Side-chain recognition between a nanobody and a Streptomyces ester cyclase

The starting design, a nanobody, lay against a largely helical surface of an ester cyclase from Streptomyces. All structures and effects on binding described here came from computational prediction, not from experiment.

Target: MTSTHPNALKLRELYADLSRIGEFVHDDVVLHPATRAVDPAVGDQVGREAVVEWERELLGATGDTLVMNVQDITANDQFGTVLGTLEGRFGDVPFAQAFCGVWRFENGKVTEHWENIYTPDLLASLVQVAPSRA

Starting design: QVKLEESGGGLVQAGGSLRLSCAASGRTDDISAMGWFRQTPGKERELVAAINWRSGTAHYADSVKGRFTISRDNAKSTVYLQMNSLKPEDTAVYYCAAISLQRFRFYWGPGTQVTVSS

In silico complex, binder last:
């Protein structure tokens, strides 16, 4: 039997279509990009509009090739985590990596999101050609 | 918004060396990383080397480790690829690339031909 916290159900729906992120977040949401690990000048995204634009830019940059393979979601009233793998392409450059998304909730709406890529060297992961198994 | 211009390509005999340069202009303050890809006809571009613009940490494809060295000059917004011990299989068009992680953008140069003859 699987009973799933309402916030976990929201995250499953969100990860099925990241373009809908604006429906799940509070007006004052803050997103902390994973890419700050490569380039510290990458700033936090503050507010619903900025977060929606961030996700739309990511999806557009991949040419809609981004696939988020969710493996597990755990949540309570205050926090949720999403573990999985993602893959896609930036033009001709493929990428694939493990991710962990951490989400803060207040009253069923997201107030804060930490993007995490848990490989030791994010730049290497971002420029990796899909395994050279050709 | 970022323009890349490669130079230094050409014809060289096997065992020889070449040094590629790539100068970036425009919105260079957004650059997070730069690198080199190469392509032979009928194949996808493949990574040769990349360098983290902030830390200077470099990454290399296995086929070029120990022979190629990537370096940067942040003041000139320029990345270099020193290619030593060149082999005929290194023959390709070499493309400079720049990455802006703030904007999720890859920028490409027009490419420069490297031909290694035996």
């Amino acid at each position: 039997m699987t009973s799933t916290h309402p916030n976990a159900l929201k995250l499953r729906e969100l990860y099925a279509d990241l373009s809908r992120i604006g429906e799940f977040v509070h007006d004052d949401v803050v997103l902390h990009p994973a890419t700050r690990a490569v380039d510290p000048a990458v700033g936090d995204q503050v507010g619903r509009e900025a977060v929606v634009e961030w996700e739309r830019e990511l999806l557009g940059a991949t040419g809609d090739t981004l696939v988020m393979n969710v493996q597990d979601i755990t949540a309570n009233d205050q926090f949720g985590t999403v573990l999985g793998t993602l893959e896609g392409r930036f033009g001709d450059v493929p990428f694939a990596q493990a991710f962990c998304g951490v989400w803060r909730f207040e009253n069923g709406k997201v107030t804060e999101h930490w993007e995490n890529i848990y490989t030791p060297d994010l730049l290497a992961s971002l420029v990796q050609v899909a395994p050279s198994r050709a | 918004q970022v323009k890349l211009e490669e130079s230094g390509g050409g014809l060289v005999q096997a065992g020889g060396s070449l040094r590629l340069s790539c100068a970036a202009s425009g919105r260079t303050d957004d650059i997070s990383a730069m690198g080199w890809f190469r392509q032979t006809p009928g194949k996808e571009r493949e990574l040769v080397a990349a360098i983290n613009w902030r830390s200077g940490t470099a990454h290399y494809a296995d086929s070029v480790k120990g022979r190629f060295t990537i370096s940067r000059d942040n003041a000139k917004s320029t990345v270099y690829l020193q290619m030593n011990s060149l082999k005929p299989e290194d023959t390709a068009v070499y493309y400079c690339a720049a990455i802006s992680l703030q904007r999720f953008r890859f920028y490409w140069g027009p490419g420069t031909q490297v031909t290694v003859s035996s």

Residues are numbered sequentially along each chain, not by an antibody scheme. The binder's CDR1 and CDR2 made polar contacts with target Val38, Asp39 and Asp121. Its CDR3 ran from target Thr35 past Trp54 and Glu57 to Phe90, while its framework touched target Val93 and Val127. Each variant was built on the best design so far, called the parent sequence. Throughout, mutated residues are the binder's and their contact partners are the target's.

1. Arg54 in CDR2, which formed a salt bridge with target Asp39, was changed to Leu. The model indicated that this left the interface about as strong, and the parent sequence stayed. Leucine rested on Pro40 and binder Gln102 reached Ala41, so nonpolar contact may have offset the lost charge pair.

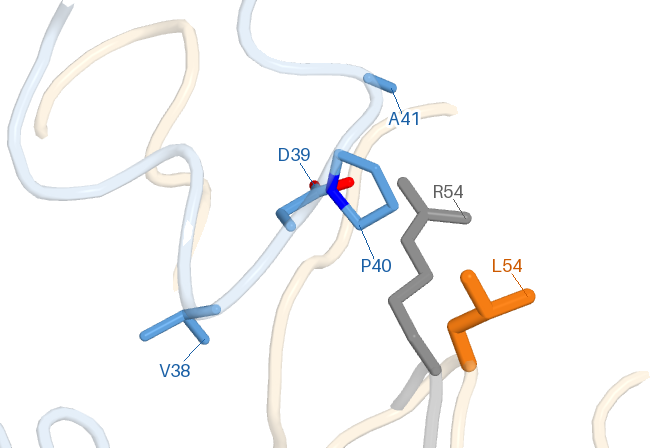
Arg54 to Leu near Asp39 and Pro40, with the old side chain gray, the new one orange and target residues blue. Each close-up shows one of several predicted models, with close polar atoms joined by dashes; the text follows the consensus of the predictions, so the two can differ.

2. Ile31 to Ala in CDR1 was combined with Phe104 to Gln in CDR3. Ile31 had grazed target Asp39, while Phe104 lay against Trp54, Glu57, Leu58 and Ala61. Applied to the parent sequence, the pair was predicted to disfavor binding and was dropped. The binder shifted, Ala31 made no lasting contact, and glutamine hydrogen-bonded to the Trp54 backbone but left Glu57 and Ala61. Losing the ring from a largely nonpolar site was a plausible cause, though neither mutation was tested alone.

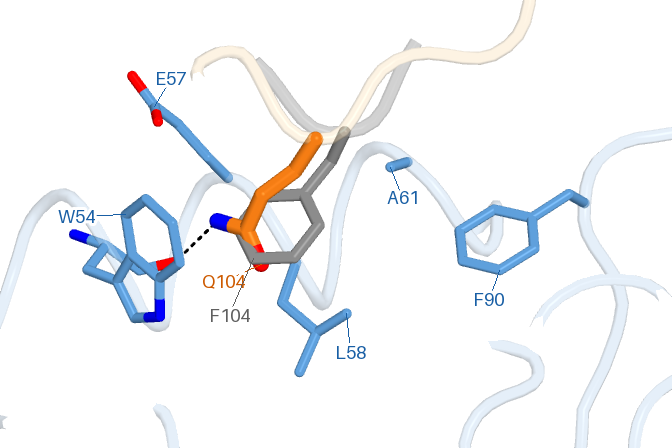
Phe104 to Gln among target Trp54, Glu57, Leu58 and Ala61.

3. Gln102 in CDR3, resting on target Val42, was changed to Ala. Grafting this onto the parent sequence left its predicted grip about the same, and it was not adopted. Alanine only brushed Val42 and Trp54, suggesting that the glutamine had contributed little.

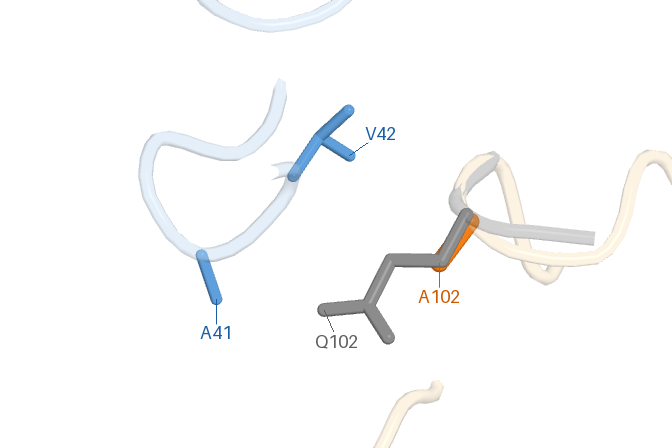
Gln102 to Ala beside target Ala41 and Val42.

4. Phe104, set against target Trp54, Glu57, Leu58 and Ala61, was changed to Trp. In predicted binding this variant outperformed the parent sequence and replaced it. The indole gave up Ala61 but reached Thr35, while binder Ala50 met Leu123 and binder Gln102 met Ala41. The broader ring probably filled the space between the helices more fully.

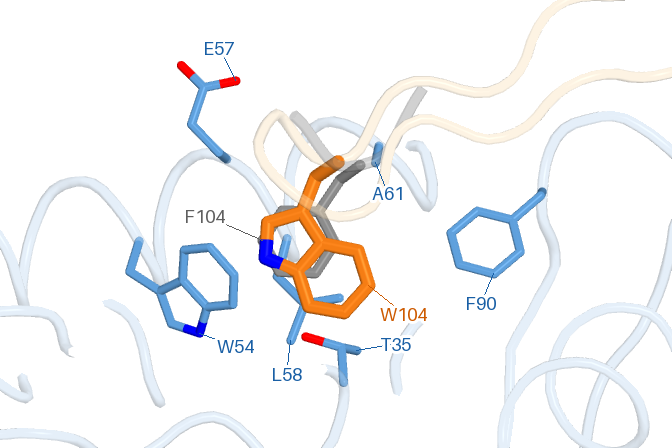
Phe104 to Trp among target Thr35, Trp54, Glu57 and Leu58.

5. Asn52 in CDR2, hydrogen-bonded to the backbone of target Val38, was changed to Ser. The computed result was a loss of binding relative to the parent sequence, which was retained. Serine kept the hydrogen bond, and although binder Ala33 parted from Leu123, the contacts offered no clear explanation.

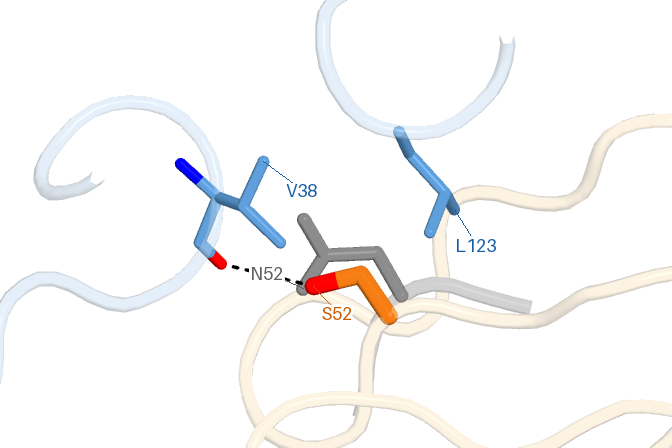
Asn52 to Ser near target Val38 and Leu123.

6. Ala50 in CDR2, touching target Leu123, was changed to Met. Against the target, the modelled variant performed on par with the parent sequence and was not kept. Methionine also lay on Leu123, its flexible chain apparently accommodated without finding a new partner.

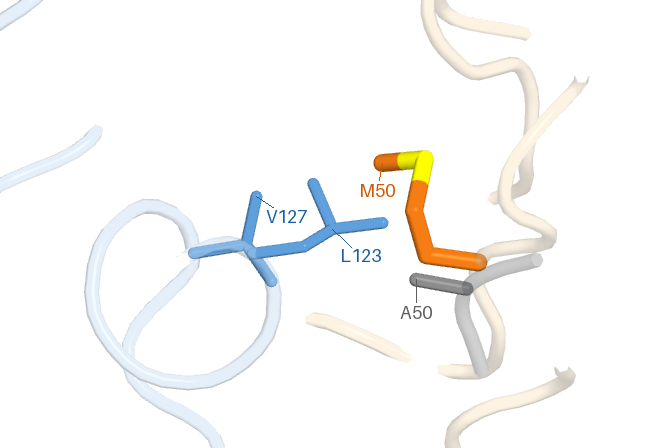
Ala50 to Met near target Leu123 and Val127.

7. Ala50 to Phe was paired with Trp104 to Glu. The alanine had touched target Leu123, and the tryptophan Thr35, Trp54, Glu57 and Leu58. The model indicated a much weaker interface, and the pair was discarded. Phe50 lay on Val127 instead, while Glu104 retained only Trp54 and brought its negative charge close to Glu57. Repulsion and lost packing probably both mattered, but a cost from Phe50 could not be excluded.

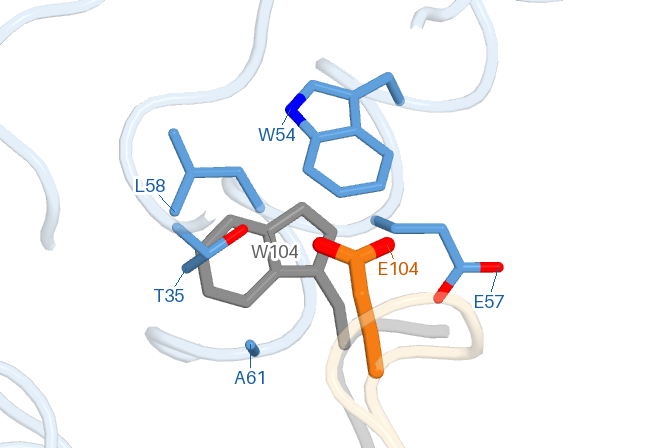
Trp104 to Glu near target Trp54, Glu57 and Leu58.

8. Asn52 to Ala was paired with Phe106 to Trp in CDR3. Asn52 had bonded to the backbone of target Val38, and Phe106 had rested on Phe90. Applied to the parent sequence, the pair was predicted to favor binding, and both were carried forward. Ala52 gave up the hydrogen bond, while Trp106 kept Phe90 and added Ala130 and Pro131. The binder shifted, its framework Phe37 leaving Val93 and its Arg45 bonding to the Ala130 and Pro131 backbone. Engaging this loop may have helped, though the mutations' separate shares were unknown.

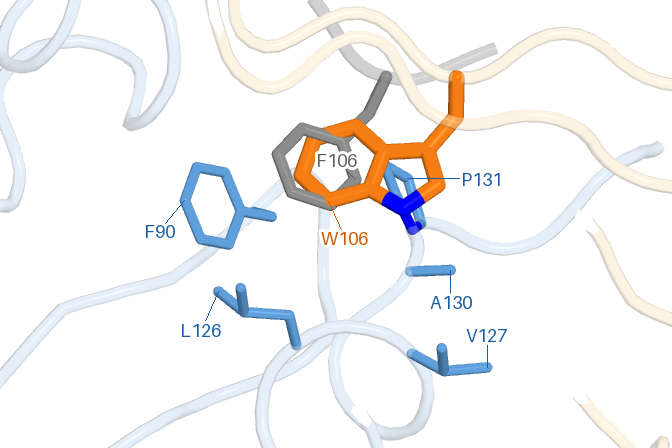
Phe106 to Trp near target Phe90, Ala130 and Pro131.

9. Leu101 in CDR3, nestled among target Thr35, Val38 and Leu126, was changed to Ser. Grafting this onto the parent sequence greatly loosened its predicted grip, so leucine stayed. Serine reached only Thr35, and binder Trp104 lost Leu126. A small polar residue probably left this hydrophobic pocket unfilled.

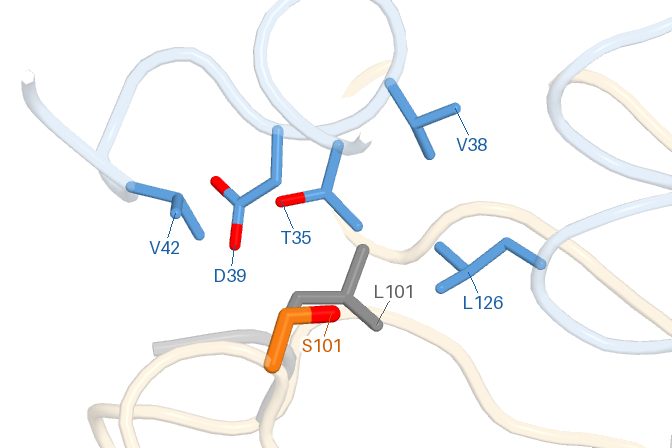
Leu101 to Ser among target Thr35, Val38 and Leu126.

10. Ser32 to Ile in CDR1 was combined with Ile99 to Phe in CDR3. Ser32 had hydrogen-bonded to target Asp39, and Ile99 had touched Val127. In predicted binding the variant fell far short of the parent sequence and was dropped. The model could not place it reliably, so its contacts were unknown. Removal of the serine hydroxyl or crowding by either larger residue might have been responsible.

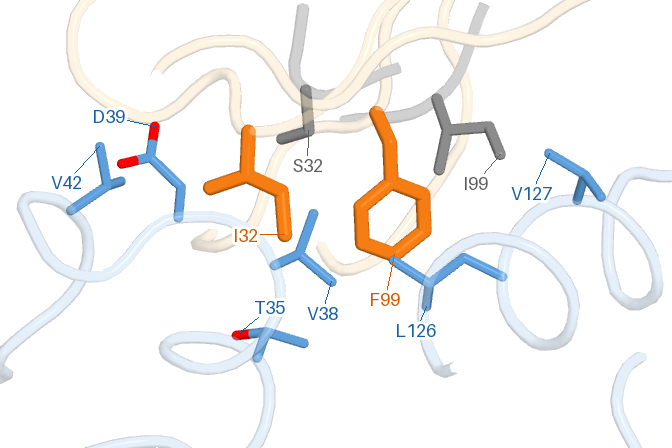
Ser32 to Ile and Ile99 to Phe, with target Val38, Asp39, Leu126 and Val127.

11. Leu101, in contact with target Thr35, Val38 and Leu126, was changed to Phe. The computed result was a loss of binding, and the parent sequence stood. The ring kept the same partners, but binder Phe37 left Val127 and binder Arg45 lost its bonds to Ala130 and Pro131. The rigid ring may have fitted only at the expense of contacts elsewhere.

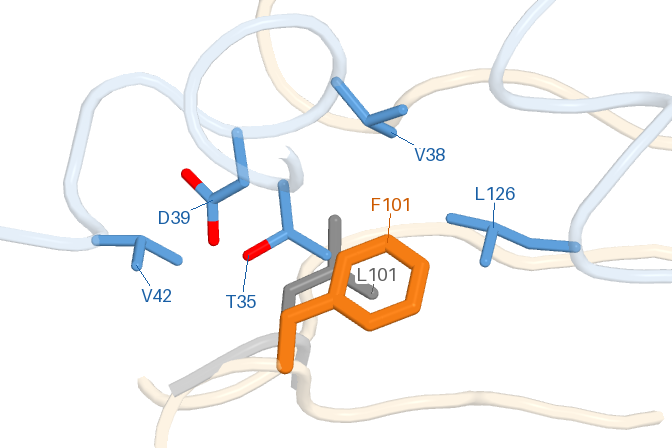
Leu101 to Phe among target Thr35, Val38 and Leu126.

12. Arg103 in CDR3, at the fringe of target Glu57, was changed to Lys. Against the target, the modelled variant performed about as well as the parent sequence, which remained in place. Lysine preserved both the charge and the marginal contact, as suited a conservative exchange at the rim.

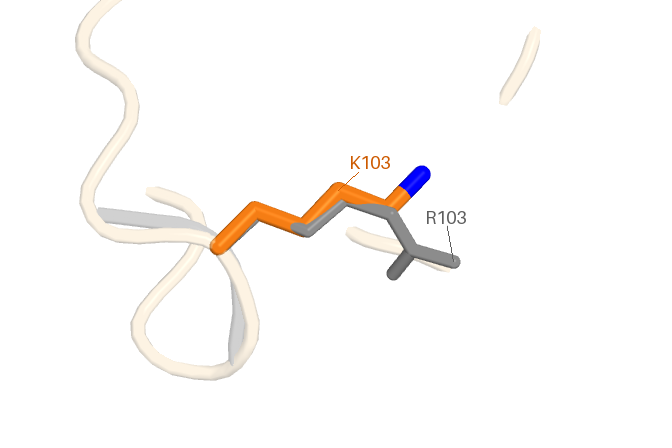
Arg103 to Lys, with no target residue near enough to be drawn.

13. Leu101, still among target Thr35, Val38 and Leu126, was changed to Ile. The model indicated a much stronger interface, and this became the parent sequence. Isoleucine kept those partners and added Val42, while binder Leu47 reached Ala124, Ala52 settled on Leu123 and Trp106 bonded to the Leu126 backbone. Since leucine and isoleucine are isomers, branching nearer the backbone presumably matched the pocket's shape better.

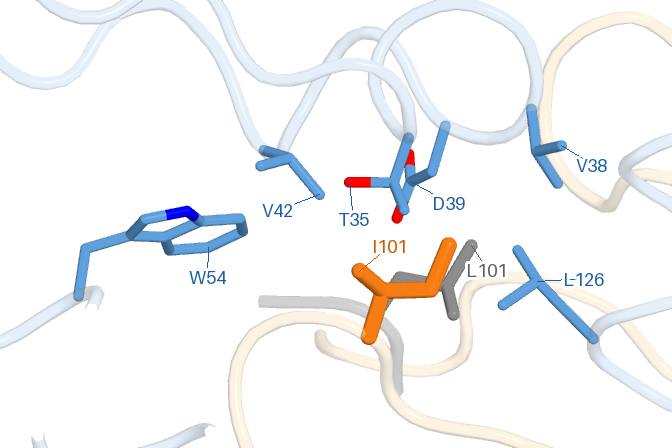
Leu101 to Ile among target Thr35, Val38, Val42 and Leu126.

14. Ile101 to Trp was paired with Gln102 to Phe. Ile101 had contacted target Thr35, Val38, Val42 and Leu126, and Gln102 had skimmed Val42. Applied to the parent sequence, the pair was predicted to disfavor binding and was set aside. Trp101 exchanged Val42 for Val127 and Phe102 covered Ala41 and Val42, but binder Trp104 lost Thr35 and Leu126. The added bulk of either ring may have displaced that neighbor.

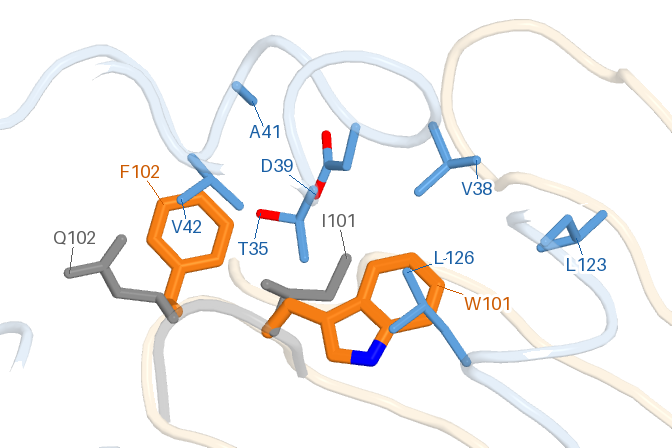
Ile101 to Trp and Gln102 to Phe near target Thr35, Val38, Ala41, Val42 and Leu126.

15. Trp106 was changed to Leu. It had lain against target Phe90, Val129, Ala130 and Pro131 and bonded to the Leu126 backbone. The graft sharply loosened the predicted grip, and the parent sequence was kept. No dependable binding arrangement emerged, perhaps because leucine offers neither the indole's broad face nor its hydrogen-bond donor.

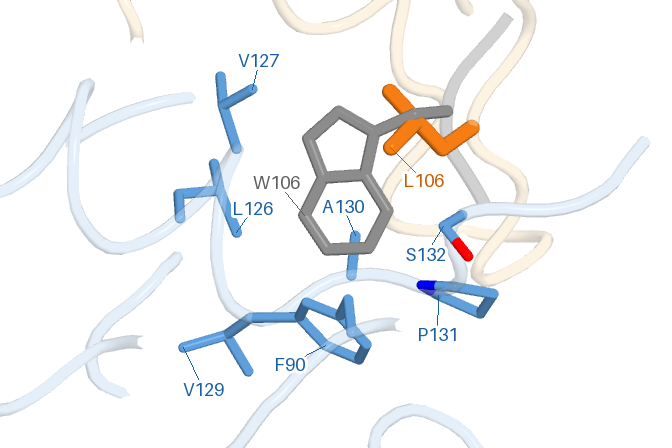
Trp106 to Leu near target Phe90, Leu126, Val129, Ala130 and Pro131.

16. Trp106, with the same contacts, was changed to Met. In predicted binding this variant greatly underperformed the parent sequence and was discarded. Methionine touched only Ala130 and made no bond to Leu126, while binder Leu47 and Ala52 parted from Ala124 and Leu123. Hydrophobicity alone seemed insufficient here.

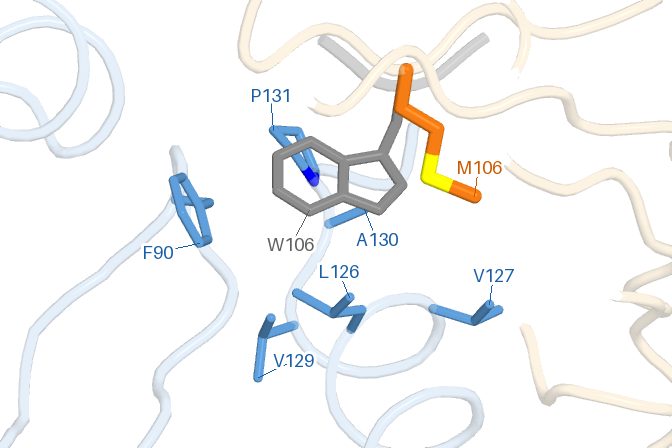
Trp106 to Met near target Phe90, Leu126, Ala130 and Pro131.

17. Ala33 to Phe in CDR1 was combined with Ala50 to Arg. Ala33 had lightly touched target Val38, Leu123 and Val127, and Ala50 had rested on Leu123 and Val127. The computed result was a large loss of binding, so neither was kept. Phe33 met Val38 and Val127, and Arg50 retained only Val127, while binder Leu47 lost Ala124 and Val127 and Ala52 lost Leu123. Bulk, charge or both probably disturbed the close fit to this nonpolar helix.

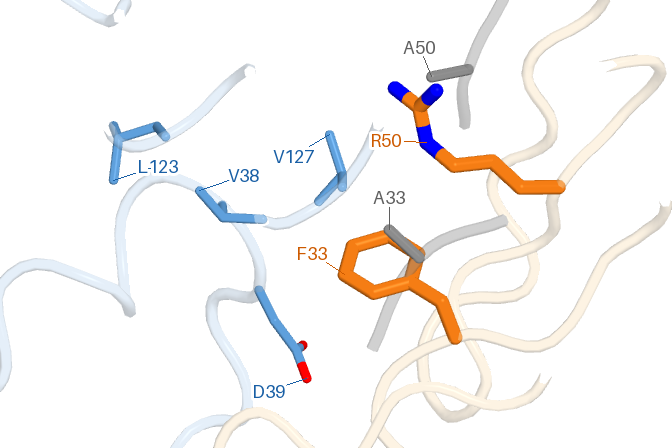
Ala33 to Phe and Ala50 to Arg near target Val38, Leu123 and Val127.

The best design was variant 13, which carried Asn52 to Ala, Leu101 to Ile, Phe104 to Trp and Phe106 to Trp. Its interface was modelled with confidence, and its predicted binding far exceeded that of the starting design.

Final design: QVKLEESGGGLVQAGGSLRLSCAASGRTDDISAMGWFRQTPGKERELVAAIAWRSGTAHYADSVKGRFTISRDNAKSTVYLQMNSLKPEDTAVYYCAAISIQRWRWYWGPGTQVTVSS

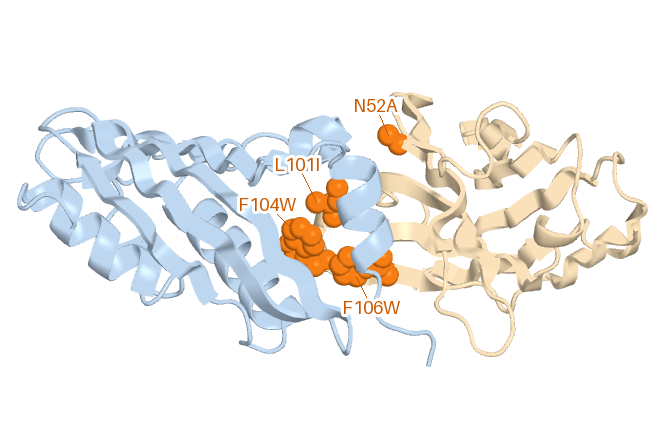
The final complex, with the target pale blue, the binder pale orange and side chains that differ from the start as orange spheres.

The predictions favored a binder anchored by shape-matched hydrophobic residues in CDR3, all of which finally contacted target Leu126. Position 101 called for a medium aliphatic side chain, best of all isoleucine, against target Thr35, Val38 and Val42. Position 104 favored tryptophan beside target Glu57 and Leu58. Position 106 favored tryptophan too, spanning target Phe90 and Val129 to Pro131 and bonding to the Leu126 backbone. Around this core, binder Ala50 and Ala52 lay on the Leu123 helix, while binder Ser32 and His59 hydrogen-bonded to target Asp39 and Asp121. Binder positions 54, 102 and 103 tolerated the single mutations tried, and position 50 accepted methionine.

The predictions argued against serine or aromatic rings at binder position 101, leucine or methionine at 106, and serine at 52. On the less direct evidence of paired mutations, they also disfavored polar or acidic residues at 104 and added bulk at 32 and 99, or bulk and charge at 33 and 50.